# Mutations in a minibinder against H-NS

The binder covers a mostly helical surface of H-NS, a DNA-binding protein from Pseudomonadota. The surface runs along one helix, through a short loop and onto the next helix, and it mixes hydrophobic side chains with polar and charged ones.

Target sequence: MAQVDLSAYDLAGLKALQAEIEKQIKDRQQQEVKKAREQILAIAQDVGVPVEELFSNSGAKSKGNTGKKAQPQYQNPADSSQTWTGRGRQPRWIADGLANGKILDEYRI

Starting binder, 71 residues: SYISEEEARRASTYELMNMLMEARSGRRELGLDDLVIILNVVRGRGASKMTFYFMLREALAANYREAAMRQ

Modelled complex:
Amino acid sequence: MAQVDLSAYDLAGLKALQAEIEKQIKDRQQQEVKKAREQILAIAQDVGVPVEELFSNSGAKSKGNTGKKAQPQYQNPADSSQTWTGRGRQPRWIADGLANGKILDEYRI
Amino acid sequence: SYISEEEARRASTYELMNMLMEARSGRRELGLDDLVIILNVVRGRGASKMTFYFMLREALAANYREAAMRQ
């Protein structure tokens, strides 16, 4: 343990140091909570558990249709602004590619 | 840390799950590092995805409880 010389502090100085130490302890405790949370979420991603399911099922109602946006799975290599989630009706640029002998996997991101 | 990696490896998955459940409820004291140790040990055992999903939820809930207590 590192030694700290306290003899240079009067009573008010000691109380100010105590308050600063308490602040630093609280900050480190919050950093520990954040680090652990990040590690738990990294483990979930590694095994393929959807992180969103972990938060939704912890007592909140489902948020499946409230502004959550599906990630695009396909992208037109000729026009990067054209993307498709793989859900719903096929975009014309995918349908045209398939009709011309392309396979869907060629568009996968 | 209240549990070593070797102690966690010797415990059954069911015992480890119970430790997480108790930590979430405040009936057991586990360090934040212990939550990660438990999850990593169970990940290495090939437990079912449903079992591991439950344990992830319990570990996150225990972490959240600890964050609230440190406010």
């Amino acid at each position: 343990m590192a030694q700290v010389d306290l003899s240079a502090y009067d009573l008010a100085g000691l109380k100010a140091l105590q308050a600063e130490i308490e602040k630093q302890i609280k900050d480190r405790q919050q950093q520990e909570v954040k680090k652990a949370r990040e590690q738990i979420l990294a483990i979930a991603q590694d095994v393929g558990v959807p992180v969103e399911e972990l938060f939704s099922n912890s007592g909140a109602k489902s948020k499946g249709n409230t502004g959550k946006k599906a990630q695009p799975q396909y992208q037109n290599p000729a026009d990067s602004s054209q993307t498709w989630t793989g859900r719903g009706r096929q975009p014309r640029w995918i349908a045209d590619g398939l009709a011309n002998g392309k396979i869907l996997d060629e568009y996968r991101i | 840390s209240y549990i070593s990696e070797e102690e966690a490896r010797r415990a059954s998955t069911y015992e480890l799950m119970n430790m997480l459940m108790e930590a979430r409820s405040g009936r057991r004291e586990l360090g934040l590092d212990d939550l990660v140790i438990i999850l990593n040990v169970v990940r290495g055992r090939g437990a079912s995805k449903m079992t591991f999903y439950f344990m992830l939820r319990e570990a996150l809930a225990a972490n959240y409880r600890e964050a609230a207590m440190r406010q």

The binder meets this surface with its third and fourth helices. All structures and outcomes here are computed rather than measured, so read every effect on binding as a prediction. Each candidate is made from the best design so far, called the parent, and is compared with it. Mutations always refer to the binder.

## R43E and Q71R

Together, R43E and Q71R are predicted to weaken binding greatly. In the parent, R43 on helix 3 lies against target I43 and V47 and forms a salt bridge with target D46. Binder Q71, at the end of the chain, only grazes target K26 and Q30.

The candidate cannot be placed reliably on the target. Repulsion between the new glutamate and target D46 is a plausible cause, although the effects of the two mutations cannot be separated. Neither is kept.

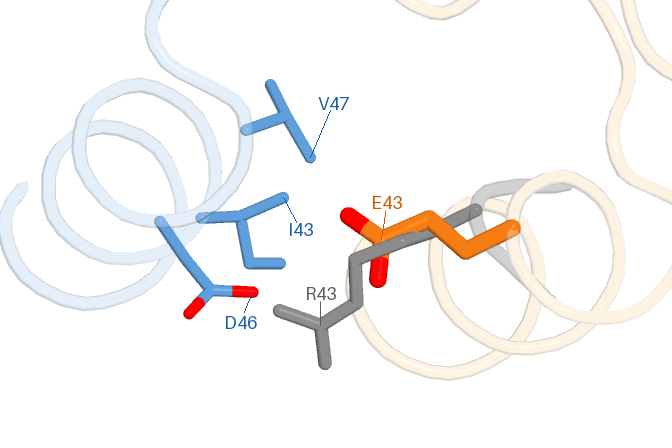
R43E on the parent's pose near target I43, D46 and V47, with the old side chain gray, the new one orange and target residues blue. Dashes in these pictures mark polar contacts in a single prediction; only those that persist from model to model count as bonds in the text.

## R57H

R57H leaves the ranking about where it was and is not adopted. Binder R57, on helix 4, touches target L54 and N57 and hydrogen bonds to the latter's backbone. In a shifted pose, histidine rests against target N57 and S58 instead. The arginine's hydrogen bond therefore seems dispensable, or the new packing makes up for it.

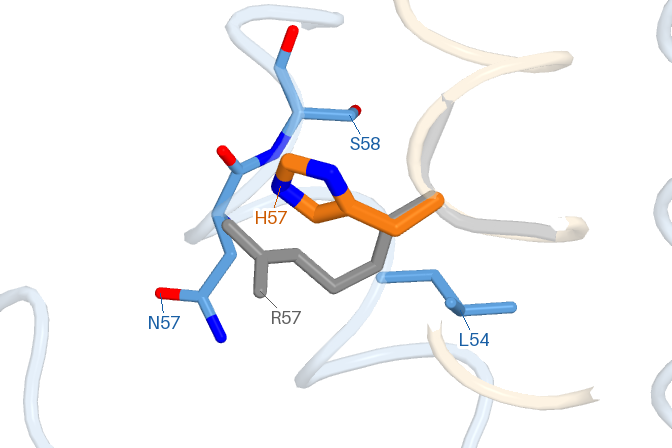
R57H with target L54, N57 and S58, the parent overlaid on the new pose.

## L32P and Y53M

The candidate carrying L32P and Y53M ranks higher and becomes the parent. On helix 3, proline keeps the leucine's contacts with target E32 and V33 but not A36. On helix 4, methionine stays against target V49 and E53, giving up the tyrosine's contact with target L54 and its hydrogen bonds to target N57 and the E53 backbone.

The pose also moves. Binder V36 gains target A36, and binder N63 and E66 settle against target V33. Packing is lost between binder L35 and target I40, binder N63 and target R37, and binder R70 and target V33. The benefit may lie in this reseating, but the comparison cannot assign it to either mutation.

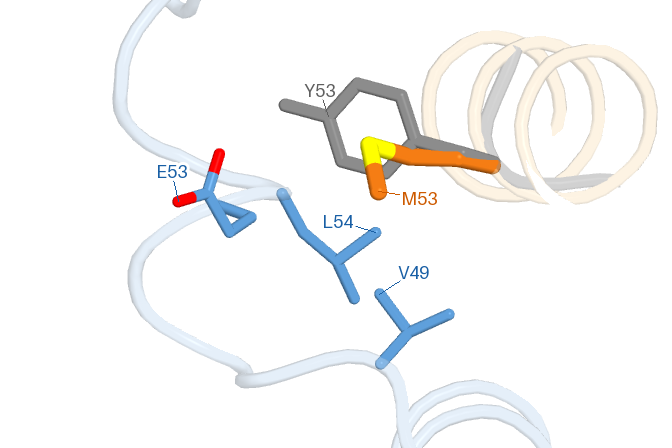
Y53M with target V49, E53 and L54, the parent overlaid on the new pose.

## L56K

L56K is expected to hurt badly, so leucine stays. Binder L56 projects from helix 4 into a hydrophobic patch formed by target A44, V49 and L54. With lysine there, no dependable pose emerges. The likely problem is that a charged amine would have to shed water among side chains that cannot compensate for the loss.

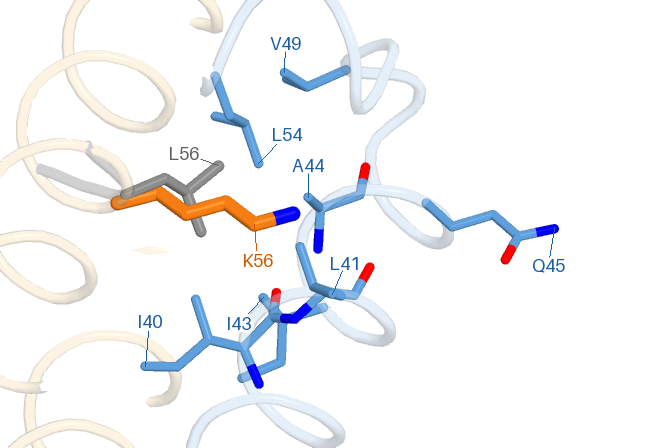
L56K on the parent's pose, among target residues including I40, A44, V49 and L54.

## A67S

A67S makes little difference to predicted binding, and the parent is retained. Alanine at this helix 4 position touches target V33, and serine does the same despite a shift in pose. The site appears to tolerate a hydroxyl on a small side chain without profiting from it.

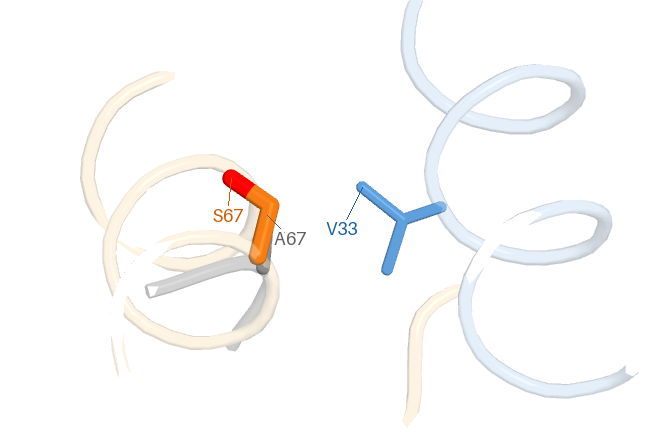
A67S beside target V33, the parent overlaid on the new pose.

## K49H and A59W

With K49H and A59W, the candidate ranks far lower, and both mutations are dropped. These helix 4 positions make only glancing contact in the parent, K49 with target G48 and A59 with target I40.

The modelled complex is too uncertain to show new contacts. Tryptophan may be too bulky for the space around the alanine, though the histidine could also contribute. Light contact evidently does not guarantee that positions are free to change.

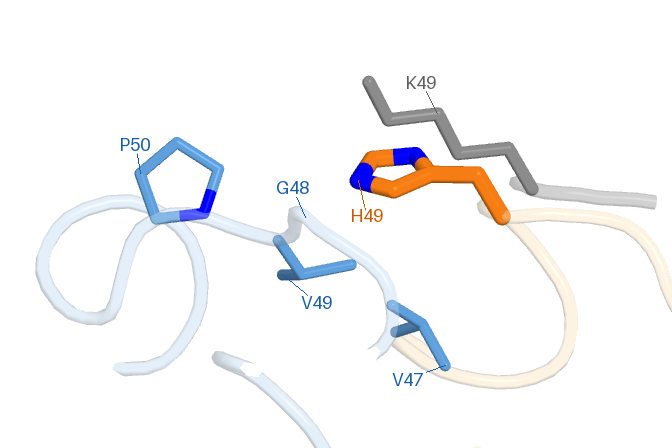
K49H on the parent's pose, with target V47, G48, V49 and P50.

## F52M

F52M is predicted to strengthen binding and is carried forward. The phenylalanine on helix 4 contacts target I43 and V47, whereas methionine retains only V47. Around it, binder L39 gains target I43, binder K49 gains target G48 and binder L56 gains target I40, while binder L60 loses target L41.

Replacing a rigid ring with a slimmer, flexible chain may let the neighboring residues fit more closely. On that reading, a residue can improve the interface while touching less of the target itself.

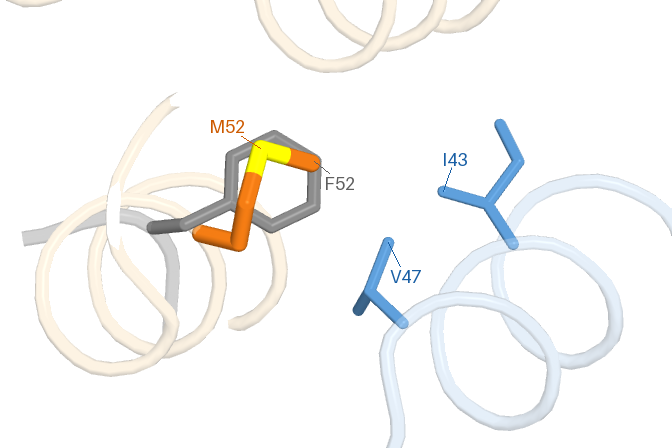
F52M with target I43 and V47.

## P32L

P32L, which restores the starting residue, ranks lower, so proline remains. Leucine adds target A36 to the proline's contacts with target E32 and V33. However, the pose shifts: binder V36 loses target A36 and binder N63 loses its packing against target V33, although binder A59 gains target I40.

This single mutation shows that proline is preferred to leucine in the current parent. Its compact ring may leave room for the rest of the binder to seat well.

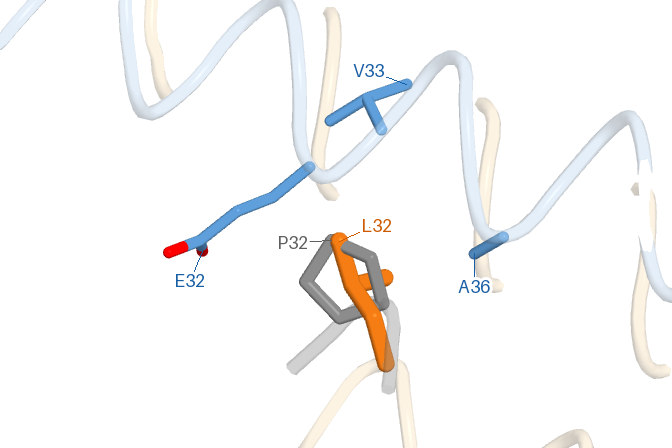
P32L with target E32, V33 and A36.

## R57K

R57K is expected neither to help nor to hurt appreciably, and arginine is kept. In this parent, binder R57 forms a salt bridge with target E53, hydrogen bonds to that residue's backbone and leans on target L54. Lysine, in a shifted pose, keeps the L54 contact and hydrogen bonds to the backbone of target E53 and S56, without the salt bridge. As with histidine, a different set of contacts seems to serve about equally well.

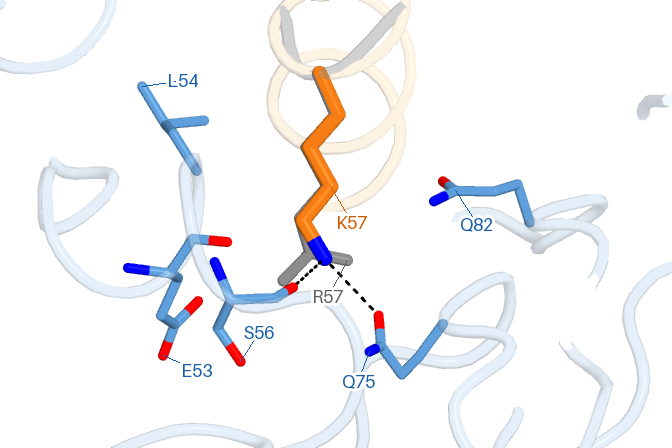
R57K with target residues including E53, L54 and S56, the parent overlaid on the new pose.

## V36A

Predicted binding weakens with V36A, which is not kept. The valine on binder helix 3 fits against target A36 and Q39, while alanine only brushes target Q39 and I43. The pose shifts, bringing binder P32 against target A36 and binder A59 against target I40. These gains apparently fail to replace the packing supplied by valine's branched side chain.

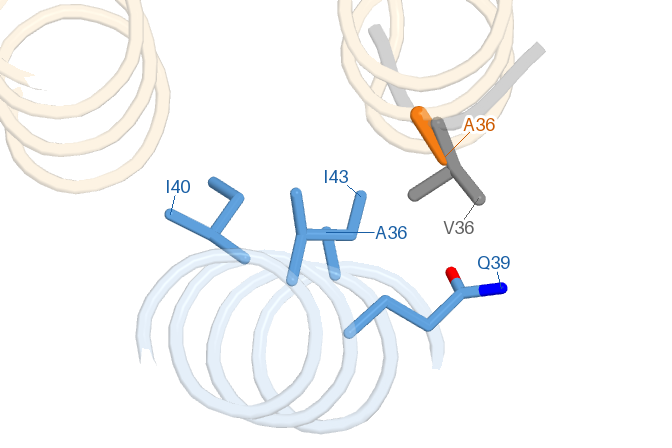
Binder V36A with target A36, Q39, I40 and I43.

## N63I

N63I is expected to hurt, and the parent stands. Binder N63, on helix 4, both touches target V33 and hydrogen bonds to its backbone. Isoleucine has no side-chain group to make that bond, and it lies against target A36 and I40 in an altered pose. The result suggests that a well-placed polar contact is worth more here than added hydrophobic surface.

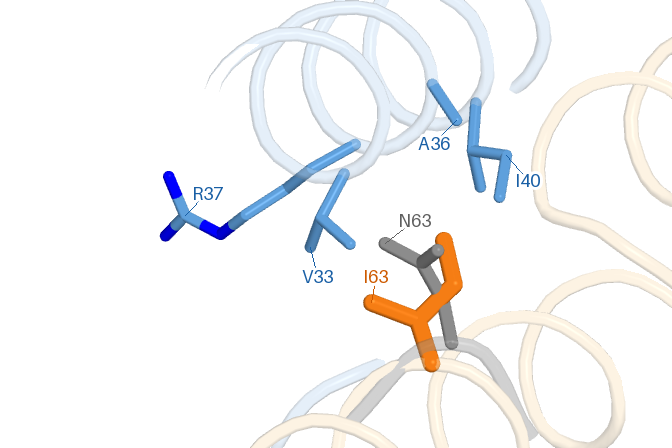
N63I with target V33, A36, R37 and I40, the parent overlaid on the new pose.

## L39Y

L39Y ranks far below the parent and is set aside. Binder L39, on helix 3, nestles against target I40 and I43. The tyrosine candidate has no trustworthy pose, so its contacts are unknown. A large, rigid ring tipped with a hydroxyl probably fits poorly where leucine meets these aliphatic side chains.

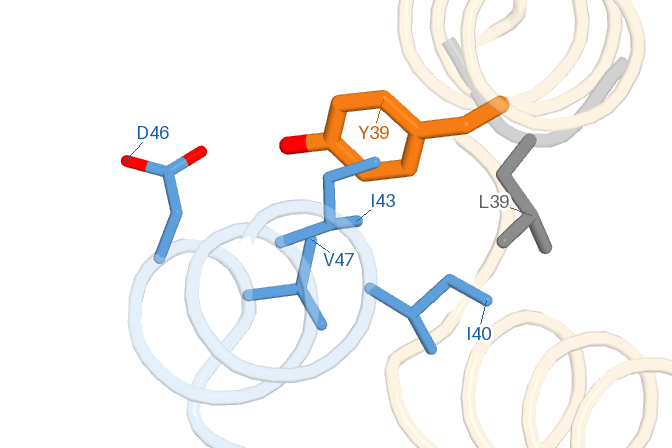
L39Y on the parent's pose, with target I40, I43, D46 and V47.

## L39R

L39R is predicted to weaken binding sharply, and leucine again stays. Its contacts with target I40 and I43 give way to a complex that cannot be modelled with confidence. Arginine would bring extra length and a charge to a nonpolar site. Both replacements at this position are larger and more polar than leucine, so size, polarity or both could be responsible.

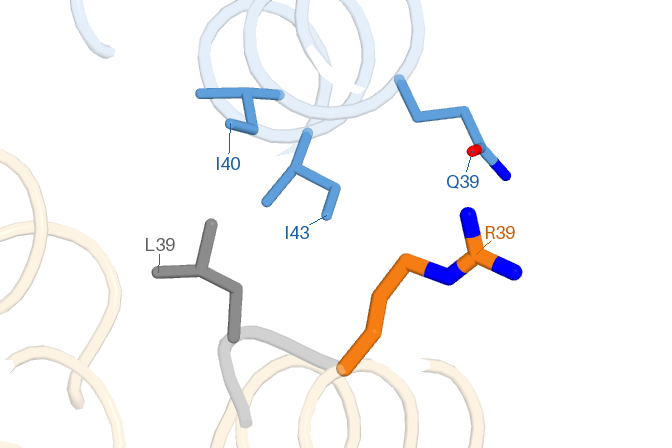
L39R on the parent's pose, with target Q39, I40 and I43.

## E66I

E66I is expected to help, and this candidate becomes the parent. The glutamate on helix 4 rests against target V33, yet isoleucine hardly reaches it, so direct packing does not explain the gain.

Elsewhere, binder R70 gains a salt bridge with target E32. Position 66 lies about one helical turn from R70, and removing its negative charge may free the arginine to pair with the target.

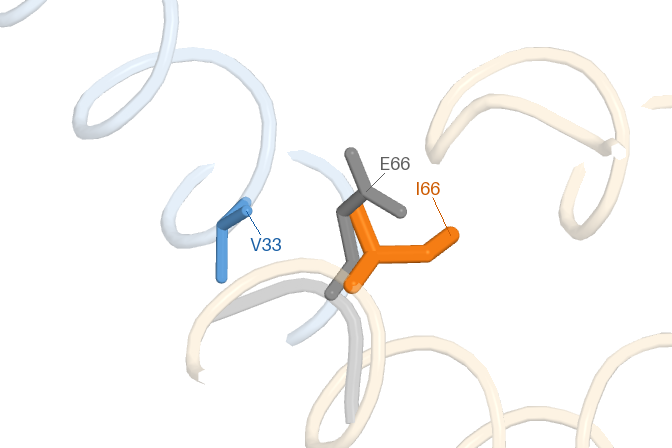
E66I beside target V33, the parent overlaid on the new pose.

## R24V and S25N

The combination of R24V and S25N ranks about level with the parent and is not carried forward. Both positions lie on binder helix 2, and neither holds a consistent contact with the target before or after mutation. Although the pose shifts, the neutral result fits their location outside the interface.

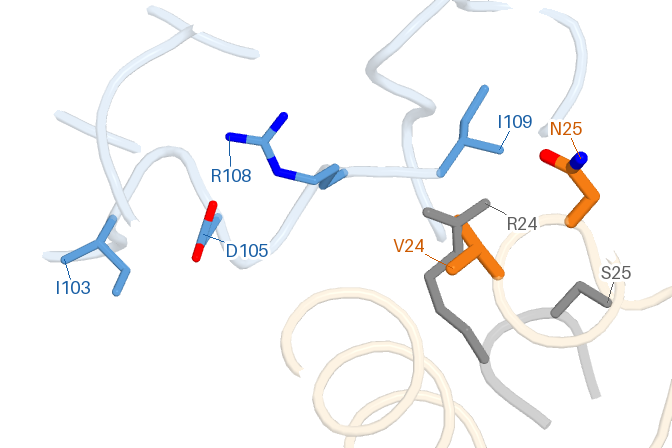
R24V and S25N, drawn with target I103, D105, R108 and I109.

## P32D and A67I

Pairing P32D with A67I brings a large predicted loss of binding, and neither is kept. Aspartate contacts target V33 and A36, where proline contacts E32 and V33. Isoleucine at binder position 67 touches target V33, as alanine does. In the shifted pose, binder L60 trades target I40 for R37, and binder N63 gives up packing against target V33 to touch and hydrogen bond with R37.

Aspartate may be repelled by target E32, or the bulkier isoleucine may push helix 4 out of place. This candidate cannot distinguish between those explanations.

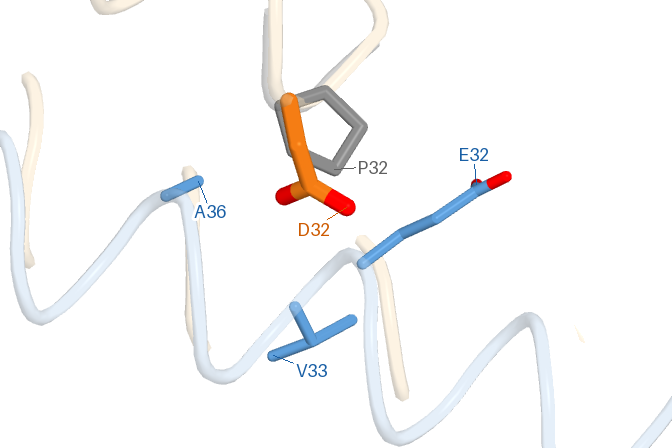
P32D with target E32, V33 and A36, the parent overlaid on the new pose.

## R57K in the parent carrying E66I

R57K again leaves predicted binding essentially unchanged, so the parent keeps arginine. Lysine holds the contact with target L54 but makes neither the salt bridge nor the backbone hydrogen bond to target E53. This supports the inference that the polar contacts of binder position 57 contribute little overall.

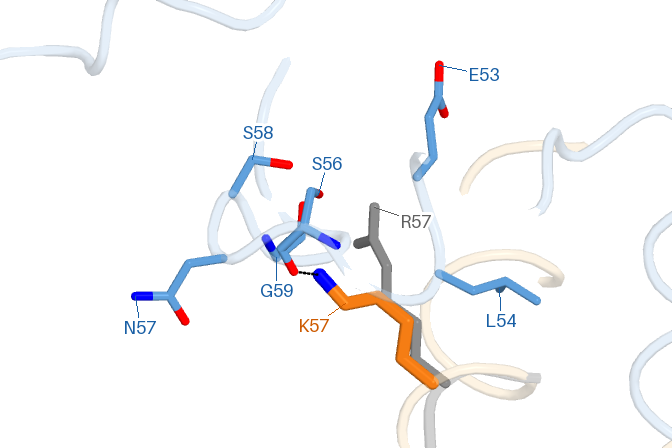
Binder R57K with target E53, L54, S56, N57, S58 and G59.

## The resulting design

The best design overall carries L32P, F52M, Y53M and E66I, and it ranks far higher than the start.

Final binder: SYISEEEARRASTYELMNMLMEARSGRRELGPDDLVIILNVVRGRGASKMTMMFMLREALAANYRIAAMRQ

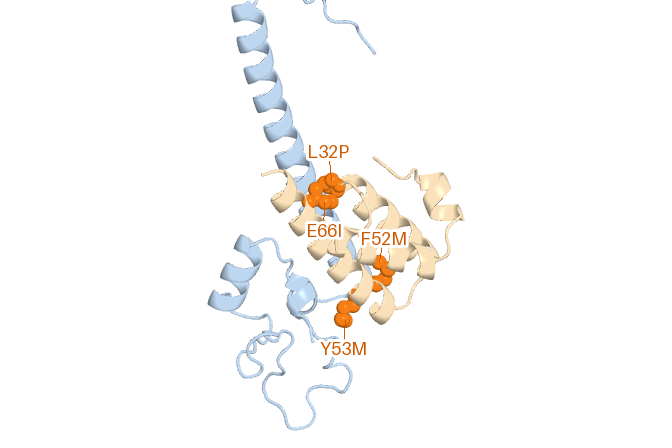
The whole final complex, with the target pale blue, the binder pale orange and the side chains that differ from the start as orange spheres.

## What this target wants from a binder

The predictions favor aliphatic side chains over the hydrophobic strip formed by target I40, I43, A44, V47, V49 and L54. Binder L39 and L56 sit at its center, flanked by V36 and by L60, which is not itself varied. Methionine is preferred to phenylalanine at binder position 52. Binder M53 covers target V49 and E53, though its own contribution is not isolated.

Near target E32 and V33, the favored binder has proline at 32, a hydrogen-bonding asparagine at 63 and isoleucine in place of glutamate at 66. Alanine and serine both suit position 67. Binder R43 and R70 supply positive partners for target D46 and E32, respectively, while position 57 accepts arginine, lysine or histidine.

The predictions argue against lysine at binder position 56, large polar residues at 39, trimming V36 to alanine and exchanging N63 for isoleucine. Acidic residues at 32 or 43 and added bulk at 59 or 67 also look risky, although that evidence comes only from paired mutations.